The target was a polyketide cyclase / dehydrase and lipid transport protein from Actinomycetes, possibly a single domain of it.

Target sequence: MLSADRGGGVRLIVRGDLEETRALLAEFFTARGWRVHETTPARLDVETGSLRRTVLLGALAGSRFHLRARLELAEVPGGTRVRYRWGATVGRALGGVAGWTRASRRHAETAELLTAQLRERGILLEAAPDR

Starting binder sequence: DAARRALGRIYPFIARQIYYLYRSPNIRRNPRLRRLYRRFVRAFRAYRRNPALRARVRRAARRLLAALPEDDDDYFDAYEAMRDVLEILDEQ

Modelled complex:
């Protein structure tokens, strides 16, 4: 169940060091047309679409519906911990529940795709919801 | 006029963030954040009545954003909401 009142996220543990993991994350989002901002060596801000168009058009923004997420990386025993997080989506709605549910669903779907790709590469050690 | 139309384009979005933040126990519990939130809402109400006051709202939003702890999970959602509010207010 997705909630617009709170953000969401996943916590992943990935085999490899922080730099290797950051590069894989940046490649994943870039390949999918997201803008990637490497604000620090341990943090990526990723973003797609247009906030202005989303505010004006809501769900009708289509492929330009704005999404923003943060990925925070930390070295841990055995690999790199990734906290992939997004904020509350309640403000993304034109016309109520449908709009913010769509934003939450798109974030969850992207996180599932990333997780699946890491699993296919054989480097996913753990995946769990981020609290 | 053009200022009134610009307000109309962004009003529903900002009002939703104000309502969301109103319901936040983490902001209500923190006296400094509660004061900054109230100042932001007051500035927004003044802007609603007078579209020339956009800069005042922007300044109040910026002060609230600056006070929200960026690294605290309890404030992550509020921080991201105010980032969006400020971005929309800064676009013109």
């Amino acid at each position: 169940m997705l909630s617009a009142d709170r953000g969401g996220g996943v916590r992943l543990i990935v085999r490899g060091d922080l730099e290797e993991t950051r590069a894989l994350l940046a490649e994943f989002f870039t390949a999918r047309g997201w803008r990637v901002h490497e604000t620090t060596p341990a943090r990526l801000d990723v973003e797609t679409g247009s906030l202005r168009r989303t505010v004006l058009l809501g769900a009708l923004a289509g492929s330009r519906f704005h999404l923003r997420a943060r990925l925070e990386l930390a070295e841990v025993p055995g690999g790199t911990r990734v906290r992939y997080r997004w904020g509350a989506t309640v403000g993304r709605a034109l016309g109520g529940v449908a709009g913010w549910t769509r934003a939450s669903r798109r974030h969850a779907e992207t996180a599932e795709l990333l997780t699946a790709q890491l699993r296919e590469r054989g480097i996913l050690l753990e995946a769990a919801p981020d609290r | 006029d053009a200022a009134r139309r610009a307000l109309g384009r962004i009003y529903p979005f900002i009002a939703r963030q104000i309502y969301y933040l109103y319901r936040s126990p983490n902001i209500r519990r923190n006296p400094r954040l509660r004061r900054l939130y109230r100042r932001f809402v007051r500035a927004f109400r003044a802007y609603r009545r007078n579209p020339a006051l956009r800069a005042r709202v922007r300044r109040a939003a910026r002060r609230l954003l600056a006070a929200l702890p960026e690294d605290d999970d309890d404030y992550f959602d509020a921080y991201e909401a105010m980032r969006d509010v400020l971005e929309i207010l800064d676009e013109q």

However plausible they seem, all the structures and binding effects described here were computed rather than measured.

The first variant carried the change Y11Q, and the predicted verdict was stabilizing for binding. Neither tyrosine nor glutamine at this helix 1 position made steady contact with the target. Elsewhere, binder Arg9 lost a like-charge encounter with target Arg52 and settled against target Val55, while binder Ile88 reached target Arg52. Any benefit was probably indirect. This variant became the parent, the design on which further changes were made.

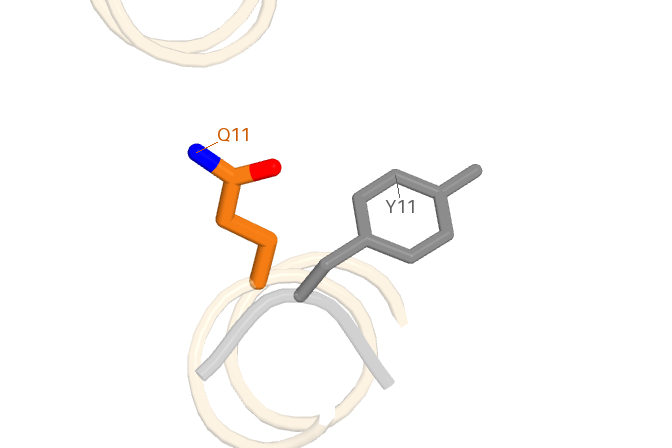
Y11Q, with no target residue near enough to draw; close-ups show the old side chain in gray, the new in orange and target residues in blue. These views use one predicted model apiece and draw its polar contacts as dashes; the text goes by what most predictions agree on, which may be fewer bonds.

With P12A and R39E together, predicted binding went up. Both positions, in helices 1 and 3, stayed clear of the target before and after, although binder Arg16 gained contact with target Leu94. Alanine suits a helix better than proline, and glutamate makes the binder less positive toward an arginine-rich site, but neither change could be credited alone. Both were carried into the new parent.

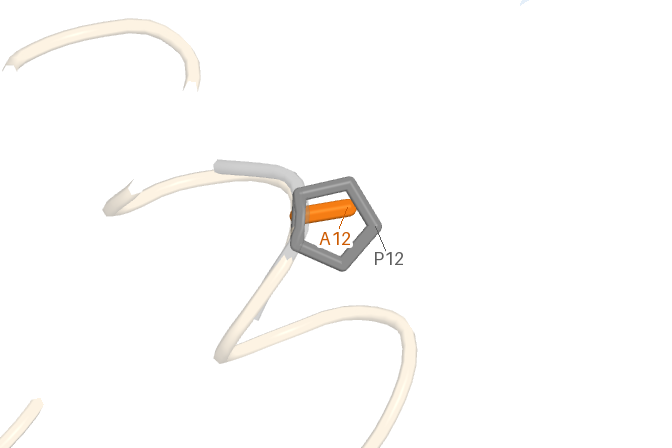
P12A, with no target residue near enough to draw.

Swapping in F13W and D77F gave a binder predicted to be far weaker. In helix 1, Phe13 had rested on target Leu51 and Val55; tryptophan kept Val55 but traded Leu51 for Ala93. In helix 5, Asp77 had hydrogen-bonded to the backbone of target Gly7 and Ala88, which a phenylalanine side chain cannot do. Those lost bonds were a plausible cause, though the pairing left the blame uncertain. The parent stayed.

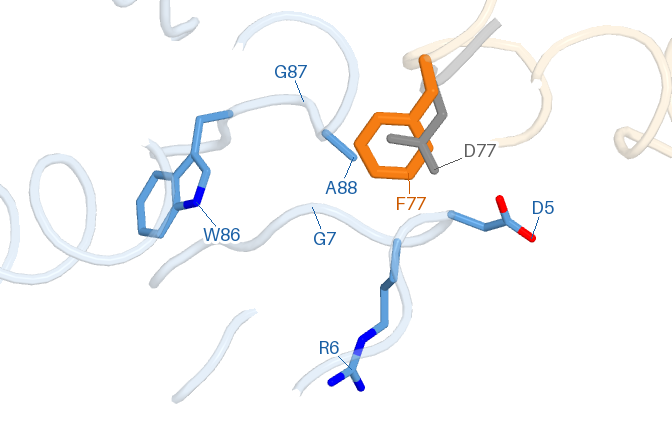
D77F beside target Asp5, Arg6, Gly7, Trp86, Gly87 and Ala88.

For Y79G, the predicted verdict was destabilizing for binding. Tyr79 had only grazed target Arg70, and glycine made no steady contact. However, binder Glu70 lost its backbone hydrogen bond with that arginine, and binder Phe76 left target Gly87. A flexible glycine may have loosened helix 5 and unsettled these neighbors. It was not kept.

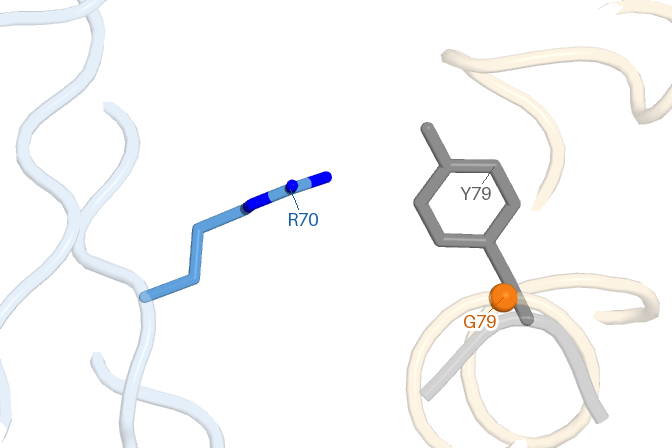
Y79G beside target Arg70.

Under F13Q, predicted binding fell sharply. Glutamine still touched target Val55, reached Leu94 and hydrogen-bonded to the backbone of Arg92, but it gave up target Leu51. The new polar bond apparently could not replace a phenyl ring fitted against the hydrophobic Leu51 and Val55, so the parent kept Phe13.

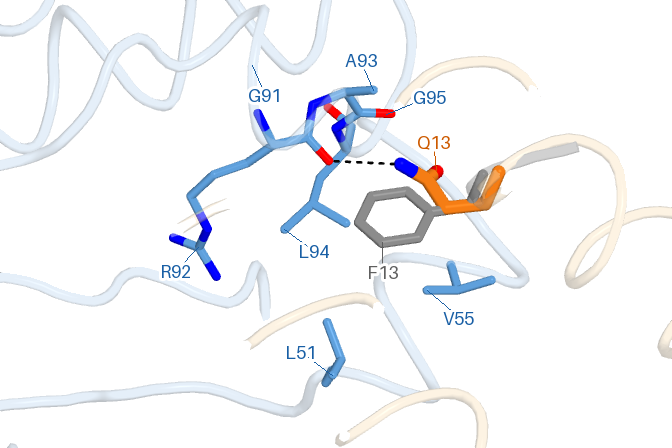
F13Q among target Leu51, Val55 and residues Gly91 to Gly95.

Putting in D73E left the binder far weaker in the prediction. Asp73, in helix 5, had formed salt bridges with Arg83 and Arg85 on a target strand, and glutamate formed both too, so these contacts did not explain the loss. The longer side chain may have shifted the fit, since binder Asp71 now approached the like-charged target Glu72. The change was dropped.

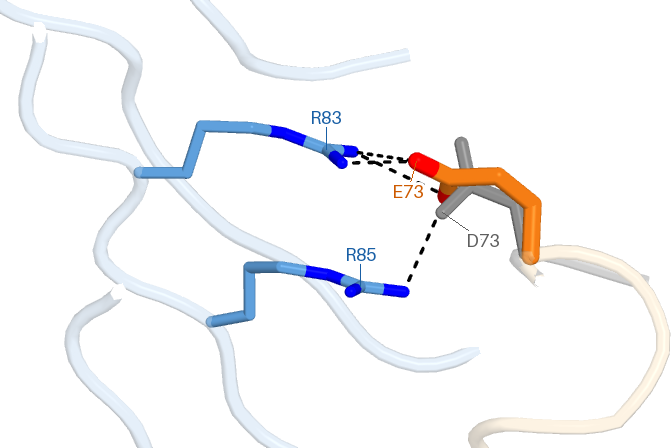
D73E facing target Arg83 and Arg85.

The next variant combined R16G and D73N, and was predicted to be strongly destabilizing for binding. Arg16, in helix 1, had lain along target Gly91, Ala93 and Leu94, and glycine lost all three. Asparagine at 73 kept the size of aspartate but reduced the salt bridges with target Arg83 and Arg85 to neutral hydrogen bonds. Either loss could have mattered, and neither change was kept.

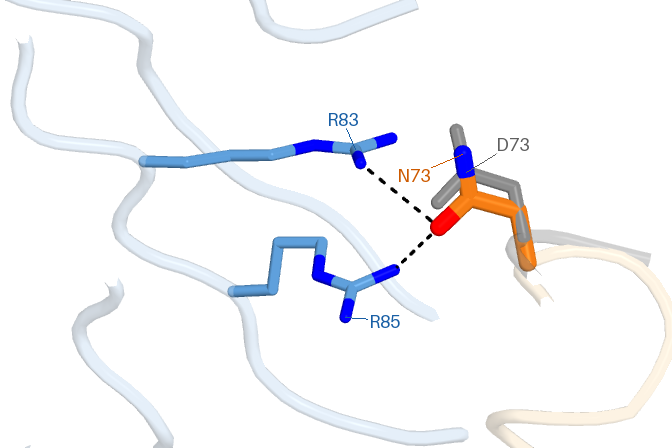
D73N facing target Arg83 and Arg85.

With E80T, predicted binding dropped steeply. From helix 5, Glu80 had formed salt bridges with target Arg68 and Arg70, made a backbone hydrogen bond with Arg68 and lain against Gly87. Threonine merely brushed target Gly87 and Thr89. It probably lacked both the reach and the charge to engage the arginine pair, and Glu80 stayed.

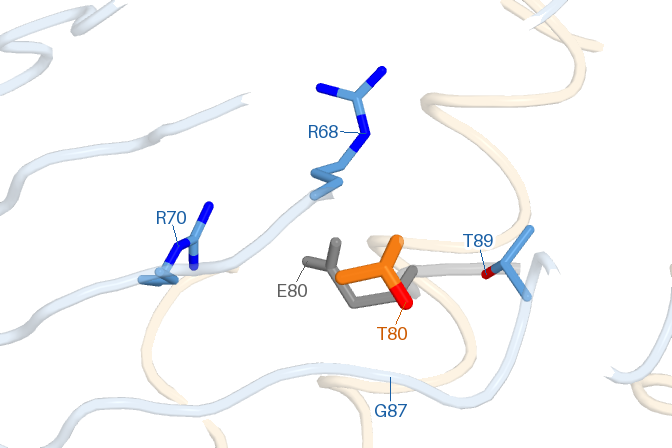
E80T near target Arg68, Arg70, Gly87 and Thr89.

Bringing in Y20M and E80Q produced a weaker predicted binder. Methionine at 20, in helix 1, preserved tyrosine's packing on target Ala88 and Val90 but lost both the packing and the backbone hydrogen bond at Asp5. Glutamine at 80 kept only target Gly87. Despite matching glutamate in length, it held neither arginine, which suggested that charge mattered, although Y20M may have shared the cost. Both were discarded.

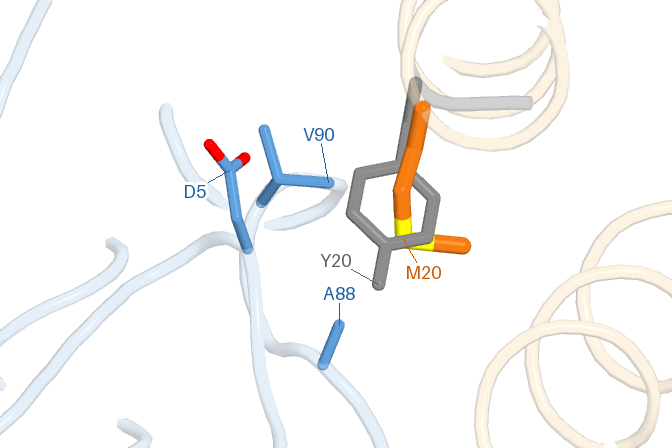
Y20M beside target Asp5, Ala88 and Val90.

For E80S with E87S, the predicted verdict was strongly destabilizing. Serine at 80 had no steady target contact. Further along helix 5, Glu87 had packed against target Leu51 and formed a salt bridge with Arg68, whereas serine hardly reached either. Removing two acidic partners of target Arg68 at once was a likely reason for the decline, and the parent stood.

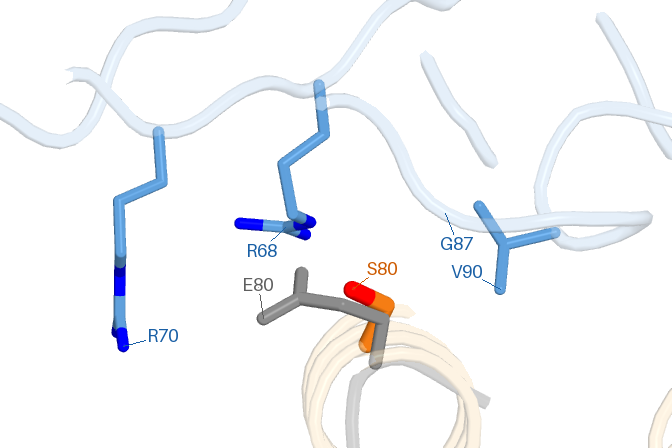
E80S near target Arg68, Arg70, Gly87 and Val90.

What happened with R16K was that predicted binding went down. Lysine preserved the charge but touched only target Ala93, where arginine had also covered Gly91 and Leu94. Binder Tyr20 also lost target Asp5 and Ala88. Arginine's length and broad, flat tip seemed to suit this loop in a way that charge alone did not, and it was retained.

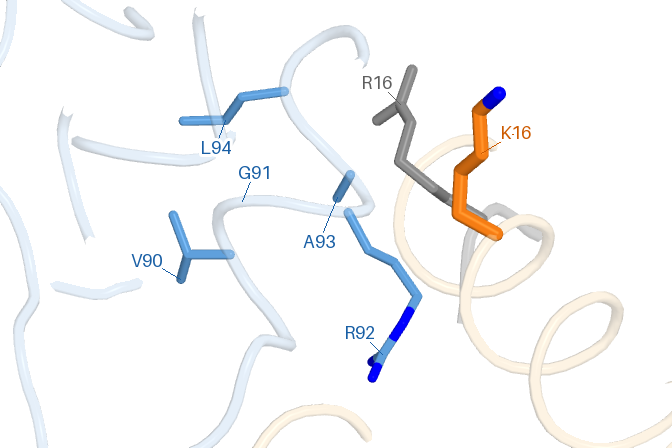
R16K along the target loop from Val90 to Leu94.

Swapping in D77Y made for a weaker predicted binder. Tyrosine packed against target Arg6 and Gly87 and hydrogen-bonded to the backbone of Arg6, but lost aspartate's bonds to Gly7 and Ala88. One new bond apparently did not make up for a compact side chain linking two target loops. Asp77 remained.

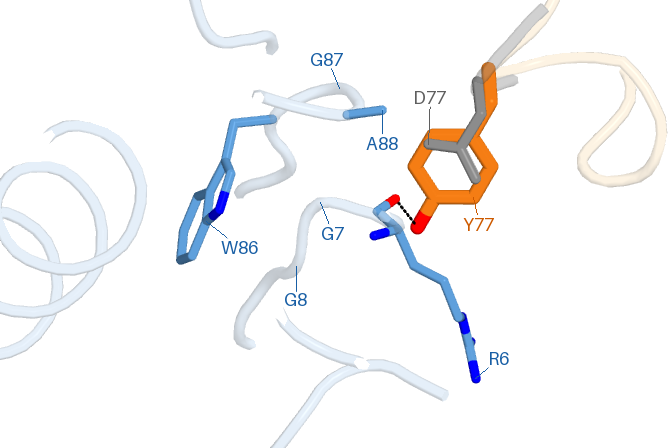
D77Y between target Arg6 to Gly8 and Trp86 to Ala88.

The variant carrying E87Q was predicted to be stabilizing for binding. Glu87 had paid for its salt bridge with target Arg68 by sitting near the negative target Glu47. Glutamine, which can both donate and accept hydrogen bonds, bonded to both and kept the packing on target Leu51. Turning a repulsion into a hydrogen bond probably outweighed the lost salt bridge. This variant became the parent.

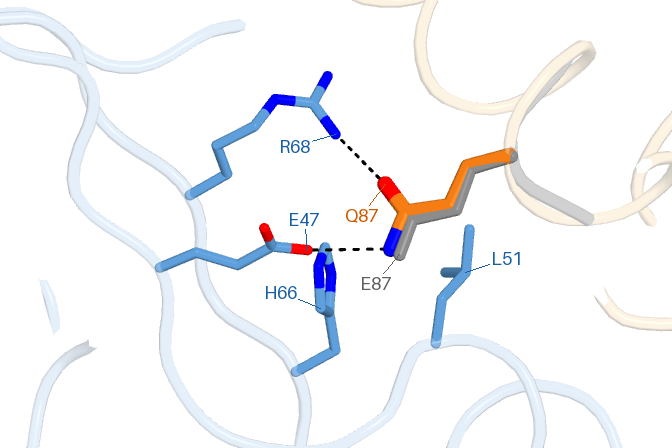
E87Q among target Glu47, Leu51, His66 and Arg68.

With D77F alone on that parent, predicted binding went far down. The ring lay against target Arg6, Gly7 and Gly87, but the backbone hydrogen bonds to Gly7 and Ala88 were gone. This change was therefore costly even without F13W, probably because the exposed target backbone needed a small polar partner. It was not carried forward.

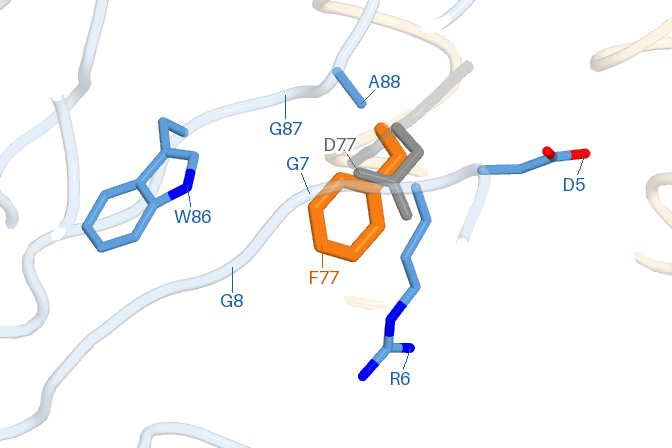
D77F beside target Asp5 to Gly8 and Trp86 to Ala88.

Introducing R16Y and D77A left a much weaker predicted binder. Tyrosine at 16 kept target Ala93 and gained packing and a hydrogen bond with Arg92, but lost Gly91 and Leu94. Alanine at 77 only skimmed target Asp5 and made neither of aspartate's hydrogen bonds. Small size alone thus seemed insufficient at 77, though the two effects could not be separated. The parent was unchanged.

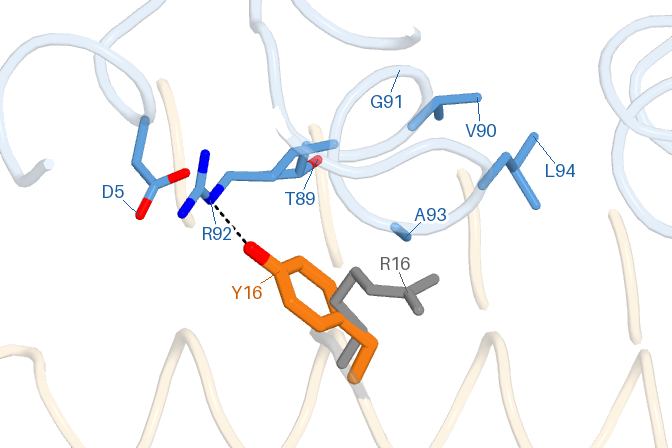
R16Y near target Asp5 and the loop from Thr89 to Leu94.

For Y20F, the predicted verdict was about neutral for binding. Phenylalanine lost the hydrogen bond to the backbone of target Asp5 but still packed against Asp5, Ala88 and Val90. The ring appeared to matter more than the hydroxyl. With no clear gain, the parent kept Tyr20.

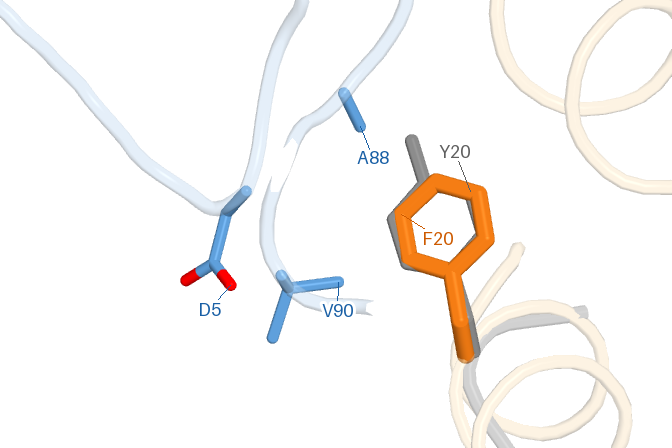
Y20F beside target Asp5, Ala88 and Val90.

When F76H and R83G were combined, predicted binding fell heavily. In helix 5, Phe76 had spread across target Arg70, Arg85, Trp86 and Gly87, while the smaller, more polar histidine touched only Arg70. Glycine at binder position 83 removed repulsion from target Arg43, Arg68 and Arg70, but also a salt bridge with Asp45 and packing on Arg68. Lost packing or a less stable helix may have outweighed the relief, and neither change was kept.

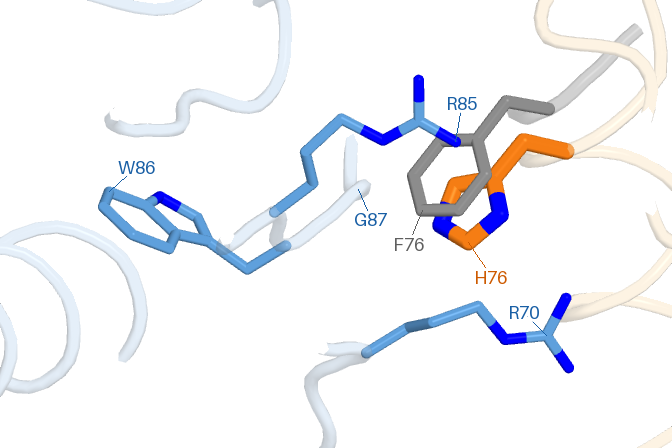
F76H beside target Arg70, Arg85, Trp86 and Gly87.

The best design overall carried Y11Q, P12A, R39E and E87Q. It was predicted to bind far better than the starting design, with a confidently modelled interface.

Final binder sequence: DAARRALGRIQAFIARQIYYLYRSPNIRRNPRLRRLYREFVRAFRAYRRNPALRARVRRAARRLLAALPEDDDDYFDAYEAMRDVLQILDEQ

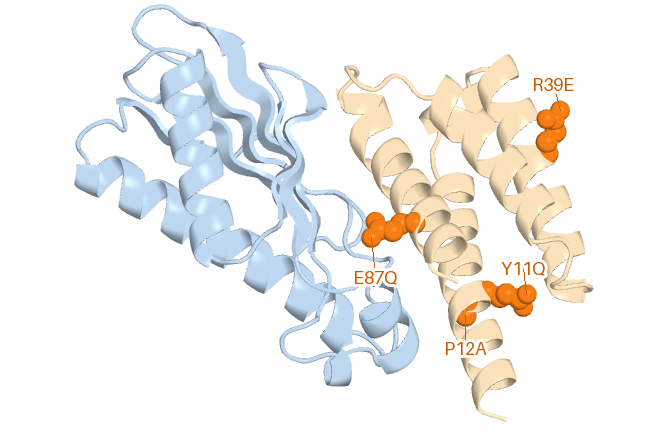
The whole final complex, with the target in pale blue, the binder in pale orange and side chains that differ from the start as orange spheres.

The predictions favored an interface carried by binder helices 1 and 5. On helix 5, they favored short acidic Asp73 facing target Arg83 and Arg85, Asp77 bonding to the backbone of target Gly7 and Ala88, and longer Glu80 reaching target Arg68 and Arg70. Neutral Gln87 suited the mixed charges of target Glu47 and Arg68. Binder Phe76 supplied broad aromatic packing, though it was never changed alone, and binder Glu70 and Asp84 made further salt bridges that went untested.

On helix 1, the predictions favored Phe13 against target Leu51 and Val55, Arg16 along the target's Gly91 to Leu94 loop, and either tyrosine or phenylalanine at 20. They disfavored glutamine at 13, lysine at 16, glutamate at 73, aromatic rings at 77, glycine at 79 and uncharged residues at 80. Three of the four retained changes made no steady target contact, so positions outside the interface also appeared worth varying.